# Shaping a nanobody against a bacterial archease

The target is an archease domain-containing protein from the bacterial division WOR-3, and the sequence may represent one domain of it. The binding site lies mainly on β-strands, where hydrophobic side chains sit among charged ones. Structures and changes in binding are all computed predictions, with no laboratory measurement behind them.

Target sequence: MRPPHRQLNHTSDLKVEIFGRTLAELFTNAAFCLFDLMLDRSQLKVTKTRIVELTAPNLAELFLDWLRELLFLFSAHSFAVARAELIEFSETEPFRLTARLHGEDYDPARHGLKIEIKVPTYHQYRLESTTNGYLATVIFDI

Starting nanobody: DVQLQASGGGSVQAGGSLRLSCVASQNISRFISLGWYRQVPGSQRERVALIADDDTFYAGSVEGRFTISRDNAKNSIYLQMNNLKPEDSAVYYCRAFNGYAYWGQGTQVTVSS

This is the structural model for those sequences.
Amino acid sequence: MRPPHRQLNHTSDLKVEIFGRTLAELFTNAAFCLFDLMLDRSQLKVTKTRIVELTAPNLAELFLDWLRELLFLFSAHSFAVARAELIEFSETEPFRLTARLHGEDYDPARHGLKIEIKVPTYHQYRLESTTNGYLATVIFDI
Amino acid sequence: DVQLQASGGGSVQAGGSLRLSCVASQNISRFISLGWYRQVPGSQRERVALIADDDTFYAGSVEGRFTISRDNAKNSIYLQMNNLKPEDSAVYYCRAFNGYAYWGQGTQVTVSS
Repeated sequence: MRPPHRQLNHTSDLKVEIFGRTLAELFTNAAFCLFDLMLDRSQLKVTKTRIVELTAPNLAELFLDWLRELLFLFSAHSFAVARAELIEFSETEPFRLTARLHGEDYDPARHGLKIEIKVPTYHQYRLESTTNGYLATVIFDI
Repeated sequence: DVQLQASGGGSVQAGGSLRLSCVASQNISRFISLGWYRQVPGSQRERVALIADDDTFYAGSVEGRFTISRDNAKNSIYLQMNNLKPEDSAVYYCRAFNGYAYWGQGTQVTVSS
């Protein structure tokens, strides 16, 4: 006899690996990666810039705060990032960055939405050096 | 290798002005950004001003009083400091960034009441 009902709680998540030859490249690749996953990049133009300034107690927290800020600008301010340029970056205390974000206002009809990435999580989060650079492993809520 | 030589510090009364200079050993047009930072004993070094292409950035406490500039022909970075206050007293360091940070040795600024 089958059980009469089963509750299906389904939380989708997305595991992403992001690589850079340097920490600065890792951060700029992360910005590219997020918007390449979410949007049709072939339709993304650069007509605006925005400045982001962040500080954090360590590099691992700085990277998560970077991802949060990029996703926040998209979700709350409708800003679609085509690329990021680090103009200040500290790999030691005080851990900080200043970035110029190049992109435009999000247009759902033109840019679409392939997947909506909501927030990064601490679950299985790693930022580690490798032989050839740096690797970040992040699980996002979608 | 990049070397930065900061100068122009000194003692001044509140309300006065100073101009800091920093000479680089290499062409400063190679750097993504150039900046001035300051530190008082027992505190972390804080950003005062940053210039990247046409964009300038200032700490809130100095905005409207300090101006960062550069002269590519002289490989020099400047900080014009006007209406100085005692809380501006610190060692000032210039910085050049190209993915890696290069620092000057610092120059002392002392502002008396």

Residues are numbered sequentially along each chain, not by an antibody scheme.

At the start, the nanobody's Ile32, Ser33, Ala52, Phe57 and Phe97 gather around target Ile87. Its Asp53 and Asp55 form salt bridges with target Arg100. From the framework, Tyr37 hydrogen-bonds to target Glu88, and Arg47 pairs with target Glu53 and Glu88. Each step modifies the best design so far and is compared with it.

## The rim of the Ile87 patch

Step 1 is I32L/L50I. In CDR1, Ile32 packs against target Ile87, while Leu50 in CDR2 grazes target Ile87 and Glu88. The variant ranks worse and is dropped. It has no reliable modelled pose, so its contacts are unknown. Both changes only move a branch point, suggesting that shape matters here as well as hydrophobicity.

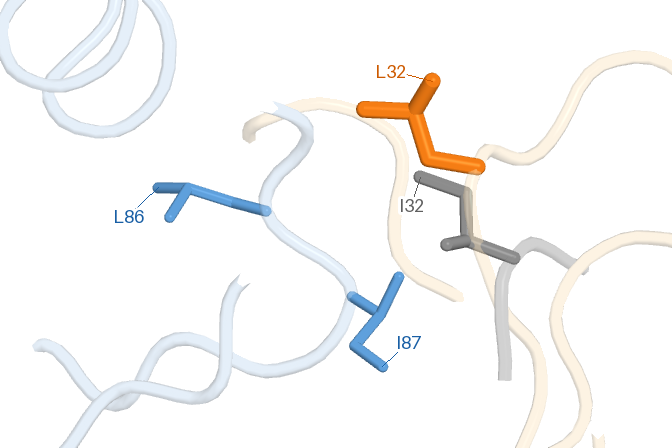
I32L near target Leu86 and Ile87, with the old side chain gray, the new one orange and target residues blue. Only one of the repeated predictions is pictured each time, with dashes for its possible hydrogen bonds; the description keeps to bonds found in a majority of the models.

Step 2, I32T/D55S, alters the same Ile87 contact and Asp55's salt bridge to target Arg100. Predicted binding is weaker, and the starting design stays. No dependable pose emerges, but threonine offers less nonpolar surface and serine has no charge, so either could be responsible.

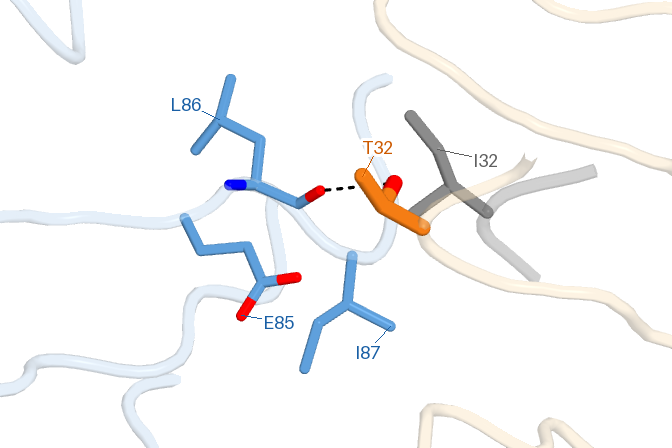
I32T beside target Glu85, Leu86 and Ile87.

## CDR3 and the target strand

Step 3 makes R95K/F97W in CDR3. Arg95 lightly touches target Glu88 and Phe89, and Phe97 lies against target Ile87, Glu88 and Phe89. The pair is predicted to boost binding and is carried forward. Lys95 only brushes Phe89, while Trp97 covers Leu86, Ile87 and Phe89. The larger ring plausibly suits this hydrophobic stretch, although neither change is tested alone.

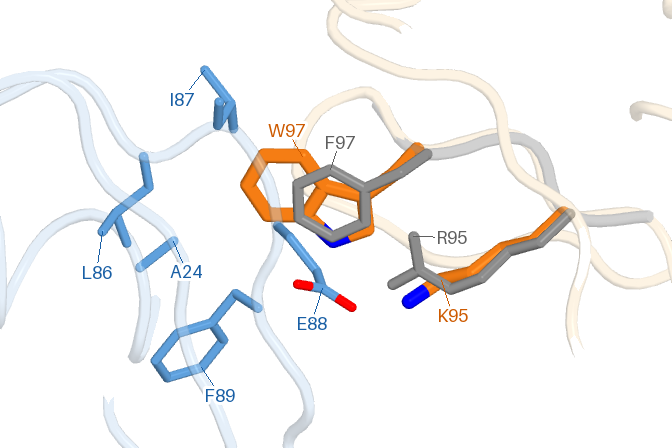
F97W and R95K with target Ala24, Leu86, Ile87, Glu88 and Phe89.

## CDR2 and its neighbors

In step 4, I32L/F57M, Ile32 starts against target Ile87, and Phe57 of CDR2 against target Ile51 and Ile87. The result ranks worse and is set aside. Leu32 merely skims target Glu85 and Leu86, and Met57 rests on target Thr98. Nanobody Ser33 gains packing on Ile87 and Leu50 on Thr98, but this apparently does not offset both changed positions leaving their isoleucine partners.

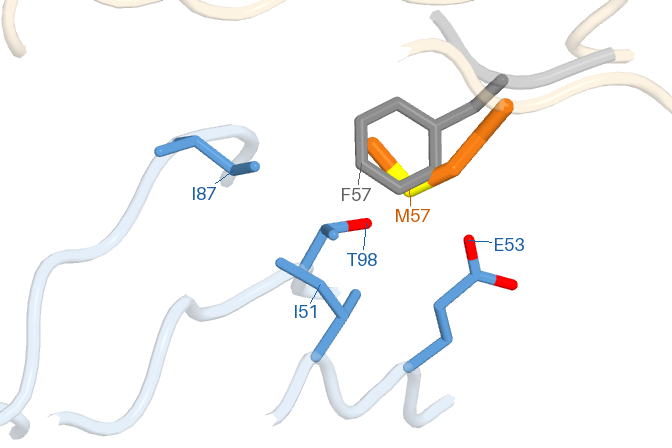
F57M among target Ile51, Glu53, Ile87 and Thr98.

Step 5 combines I32L/A52P/D53T/F57N. Ile32, Ala52 and Phe57 all touch target Ile87, Phe57 also meets target Ile51, and Asp53 and the Ala52 backbone bind target Arg100. Predicted binding is much weaker, with no trustworthy pose. Losing a charge, constraining the backbone and putting a polar group on a hydrophobic patch could each contribute.

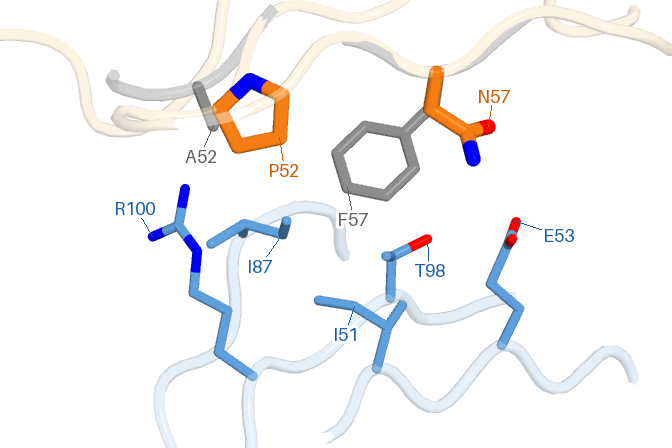
F57N and A52P, laid onto the earlier design's pose, near target Ile51, Ile87 and Arg100.

Step 6 is A52W/W97F. Ala52 sits against target Ile87 and hydrogen-bonds through its backbone to target Arg100, while Trp97 spans target Leu86, Ile87 and Phe89. This is predicted to be very damaging, and the complex is left uncertain. Phenylalanine at 97 gave a pose in the starting design, so crowding by Trp52 is a reasonable suspicion.

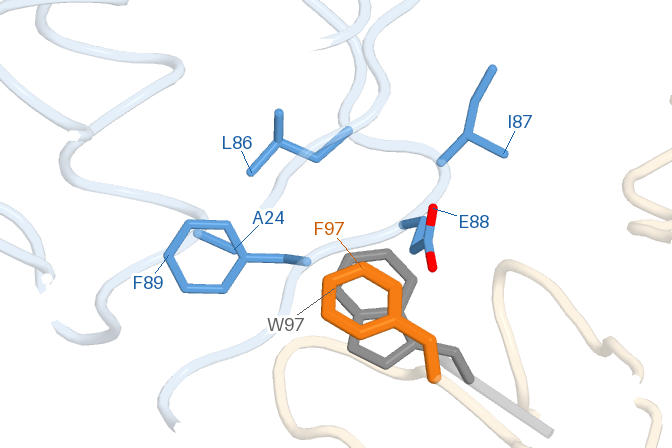
W97F with target Ala24, Leu86, Ile87, Glu88 and Phe89.

Step 7 introduces S33T/L50F/D53G/D55E. Ser33 hydrogen-bonds to the backbone of target Ile87, Leu50 contacts target Glu88, and both aspartates pair with target Arg100. The design ranks far worse and cannot be placed with confidence. Glycine removes one acid and glutamate lengthens the other, which may upset the pairing, while the added bulk at 33 and 50 may fit poorly.

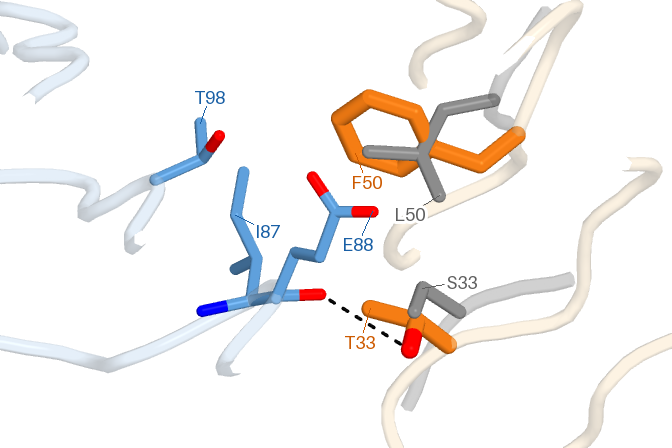
L50F and S33T beside target Ile87, Glu88 and Thr98.

Step 8, S33V/L50I/D55N/W97L, involves Ser33's backbone partner Ile87, Leu50's contact with Glu88, Asp55's bridge to Arg100 and Trp97's cover of the target strand. It is predicted to diminish binding sharply. Without a reliable pose, the cause is open: a hydroxyl, a charge and a broad ring all disappear together.

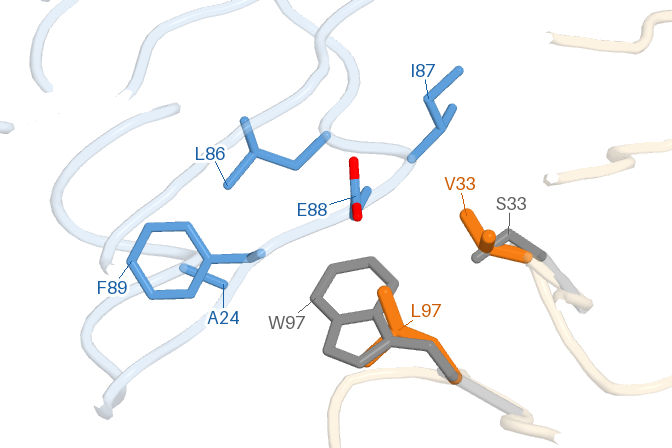
W97L and S33V, laid onto the earlier design's pose, near target Leu86, Ile87 and Phe89.

Step 9 makes D53W/W97I. Asp53 pairs with target Arg100 but also lies near the like-charged target Glu85, and Trp97 covers target Leu86, Ile87 and Phe89. Predicted binding falls steeply, and no clear pose remains. Any relief of repulsion seems outweighed by the lost salt bridge, the smaller residue at 97, or both. The step 3 design is still the best so far.

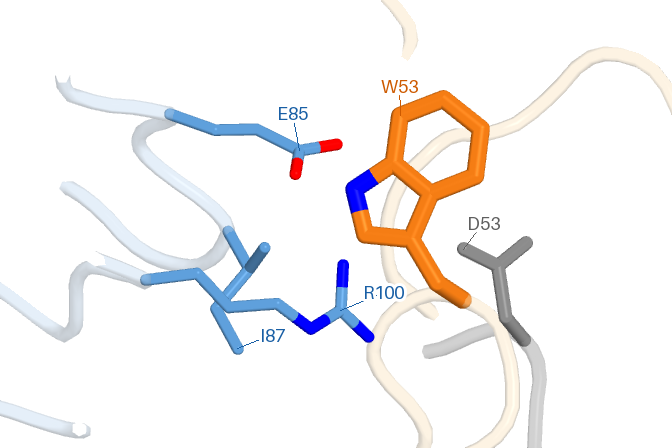
D53W, laid onto the earlier design's pose, near target Glu85, Ile87 and Arg100.

## Beside the contact surface

Step 10, L34M/T56I, changes a CDR1 residue and a CDR2 residue that make no steady contact with the target. The variant ranks better and is kept. Neither new side chain makes steady contact either, but Trp97 gains a hydrogen bond to the backbone of target Leu86. A subtle shift of the loops is possible, though direct contacts do not explain the gain.

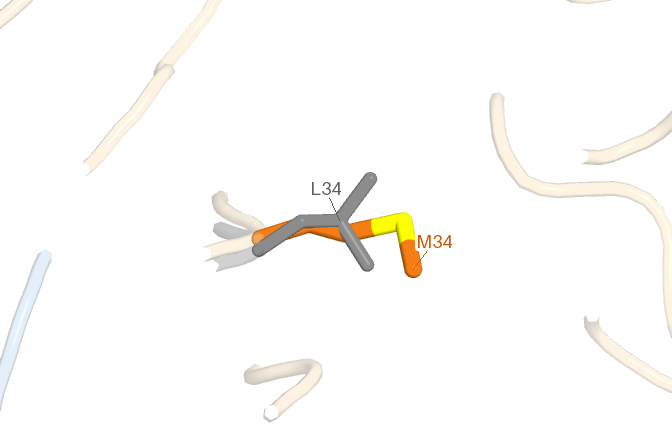
L34M, with no target residue close enough to be drawn.

## Around Arg100 and Ile87

Step 11 is L50Y/D53K/D55T/F57L. Leu50 touches target Glu88, the aspartates bridge to target Arg100, and Phe57 now meets target Ile51, Ile87 and Thr98. The set ranks far worse, yielding no credible pose. Removing both acids and placing a lysine near the arginine probably turns attraction into repulsion, though the other changes cannot be judged separately.

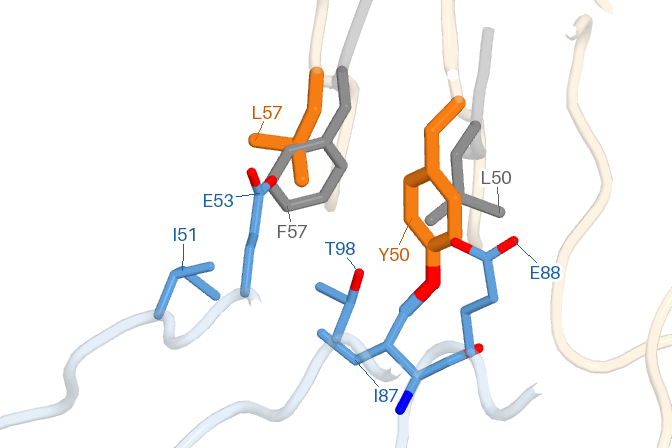
F57L and L50Y among target Ile51, Glu53, Ile87, Glu88 and Thr98.

Step 12, I32E/D53Y/D55E/F57T, replaces two residues touching target Ile87, namely Ile32 and Phe57, and both acidic partners of target Arg100. Predicted binding is far weaker, and the pose is unresolved. Glutamate at 32 would bring a charge to a hydrophobic contact near target Glu85, one of several possible costs.

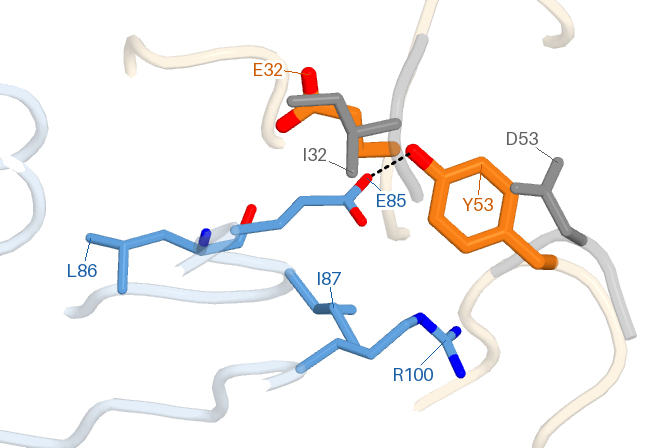
I32E and D53Y near target Glu85, Leu86, Ile87 and Arg100.

Step 13 makes I32Y/A52G/D53E/G99D. Ile32 and Ala52 lie on target Ile87, Ala52 and Asp53 engage target Arg100, and Gly99 in CDR3 grazes target Ala24. The combination is predicted to be strongly damaging and gives no firm pose. Glu53 keeps the nanobody's negative charge, so altered size and flexibility, or the new acid at 99, may be to blame.

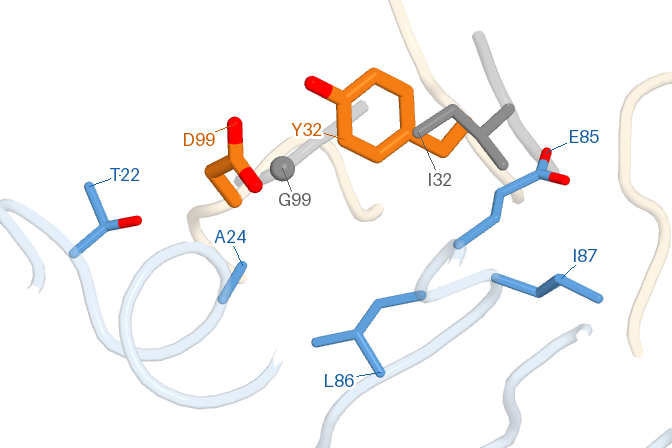
I32Y and G99D with target Thr22, Ala24, Glu85, Leu86 and Ile87.

## The aromatic contacts

Step 14 combines I32L/F57Y/W97F/G99R. Ile32 and Phe57 flank target Ile87, Gly99 lies by target Ala24, and Trp97 touches Ala24, Leu86, Ile87 and Phe89. The design ranks far worse, again without a dependable pose, so the step 10 design stays. Phenylalanine cannot make tryptophan's side-chain hydrogen bond, and arginine needs far more room than glycine, but neither effect is isolated.

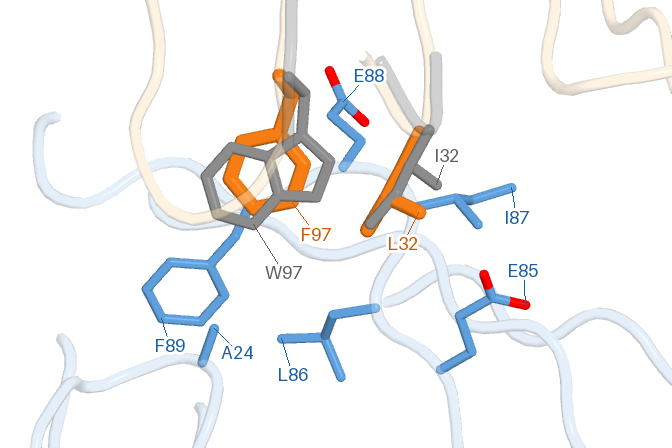
W97F and I32L near target Ala24, Leu86, Ile87 and Phe89.

Step 15 is R30S/F57L/K95R/Y100T. Nanobody Arg30 has no steady contact, and Phe57 rests on target Ile51, Ile87 and Thr98. Lys95 and Tyr100 of CDR3 just brush target Phe89 and Thr22, respectively. The set is predicted to be advantageous and is kept.

Leu57 packs against target Ile51 and Glu53, while Leu50 takes up contact with Ile87 and Thr98. The restored Arg95 hydrogen-bonds to the backbone of target Phe89. Trp97 adds contact with Glu88 but loses its bond to Leu86, and Ser30 and Thr100 have no steady partners. The repacking and the new bond may both help, and position 57 evidently need not be aromatic.

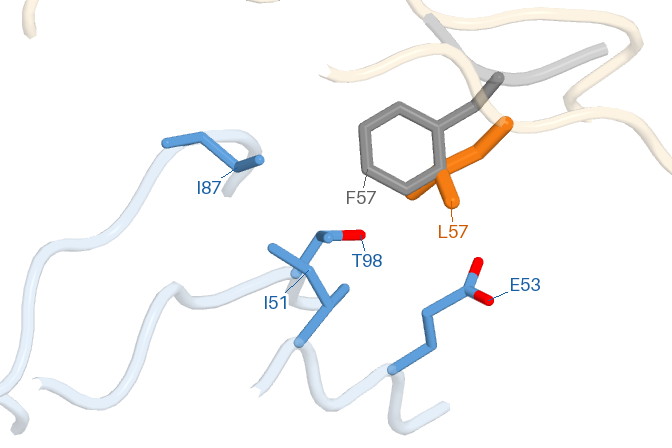
F57L among target Ile51, Glu53, Ile87 and Thr98.

## What the target favors

The step 15 design is the best overall. It ranks far better than the start, has a confidently predicted interface, and carries R30S/L34M/T56I/F57L/F97W/Y100T.

Final nanobody: DVQLQASGGGSVQAGGSLRLSCVASQNISSFISMGWYRQVPGSQRERVALIADDDILYAGSVEGRFTISRDNAKNSIYLQMNNLKPEDSAVYYCRAWNGTAYWGQGTQVTVSS

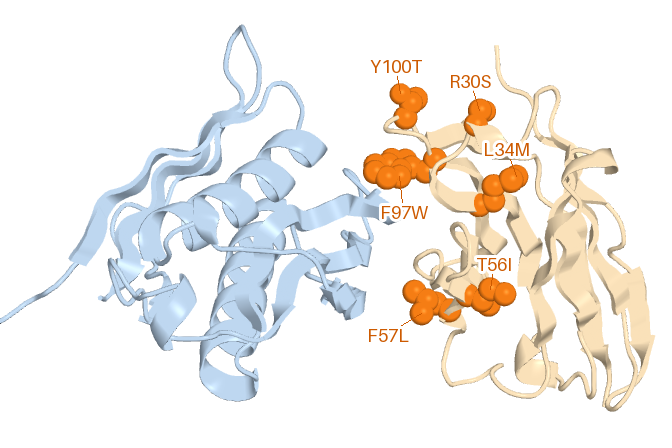
The final complex, with the target pale blue, the nanobody pale orange and side chains that differ from the start as orange spheres.

The predictions favor a close hydrophobic fit around target Ile87, supplied by Ile32, Leu50, a small Ala52 and a broad Trp97. Position 57 suits leucine or phenylalanine reaching target Ile51. Ser33 and Arg95 add hydrogen bonds to the target backbone at Ile87 and Phe89.

Around this core, the favored designs keep Asp53 and Asp55 facing target Arg100. Framework Arg47 and Tyr37 engage the target's glutamates, and Gln44 meets target Glu93 and Pro94 in the final model, although these three positions are never varied.

The predictions argue against removing or lengthening the aspartates, adding bulk at 50 or 52, replacing Ile32 or Ser33, and shrinking Trp97. Because every step combines changes, these cautions describe recurring or plausible patterns rather than isolated effects.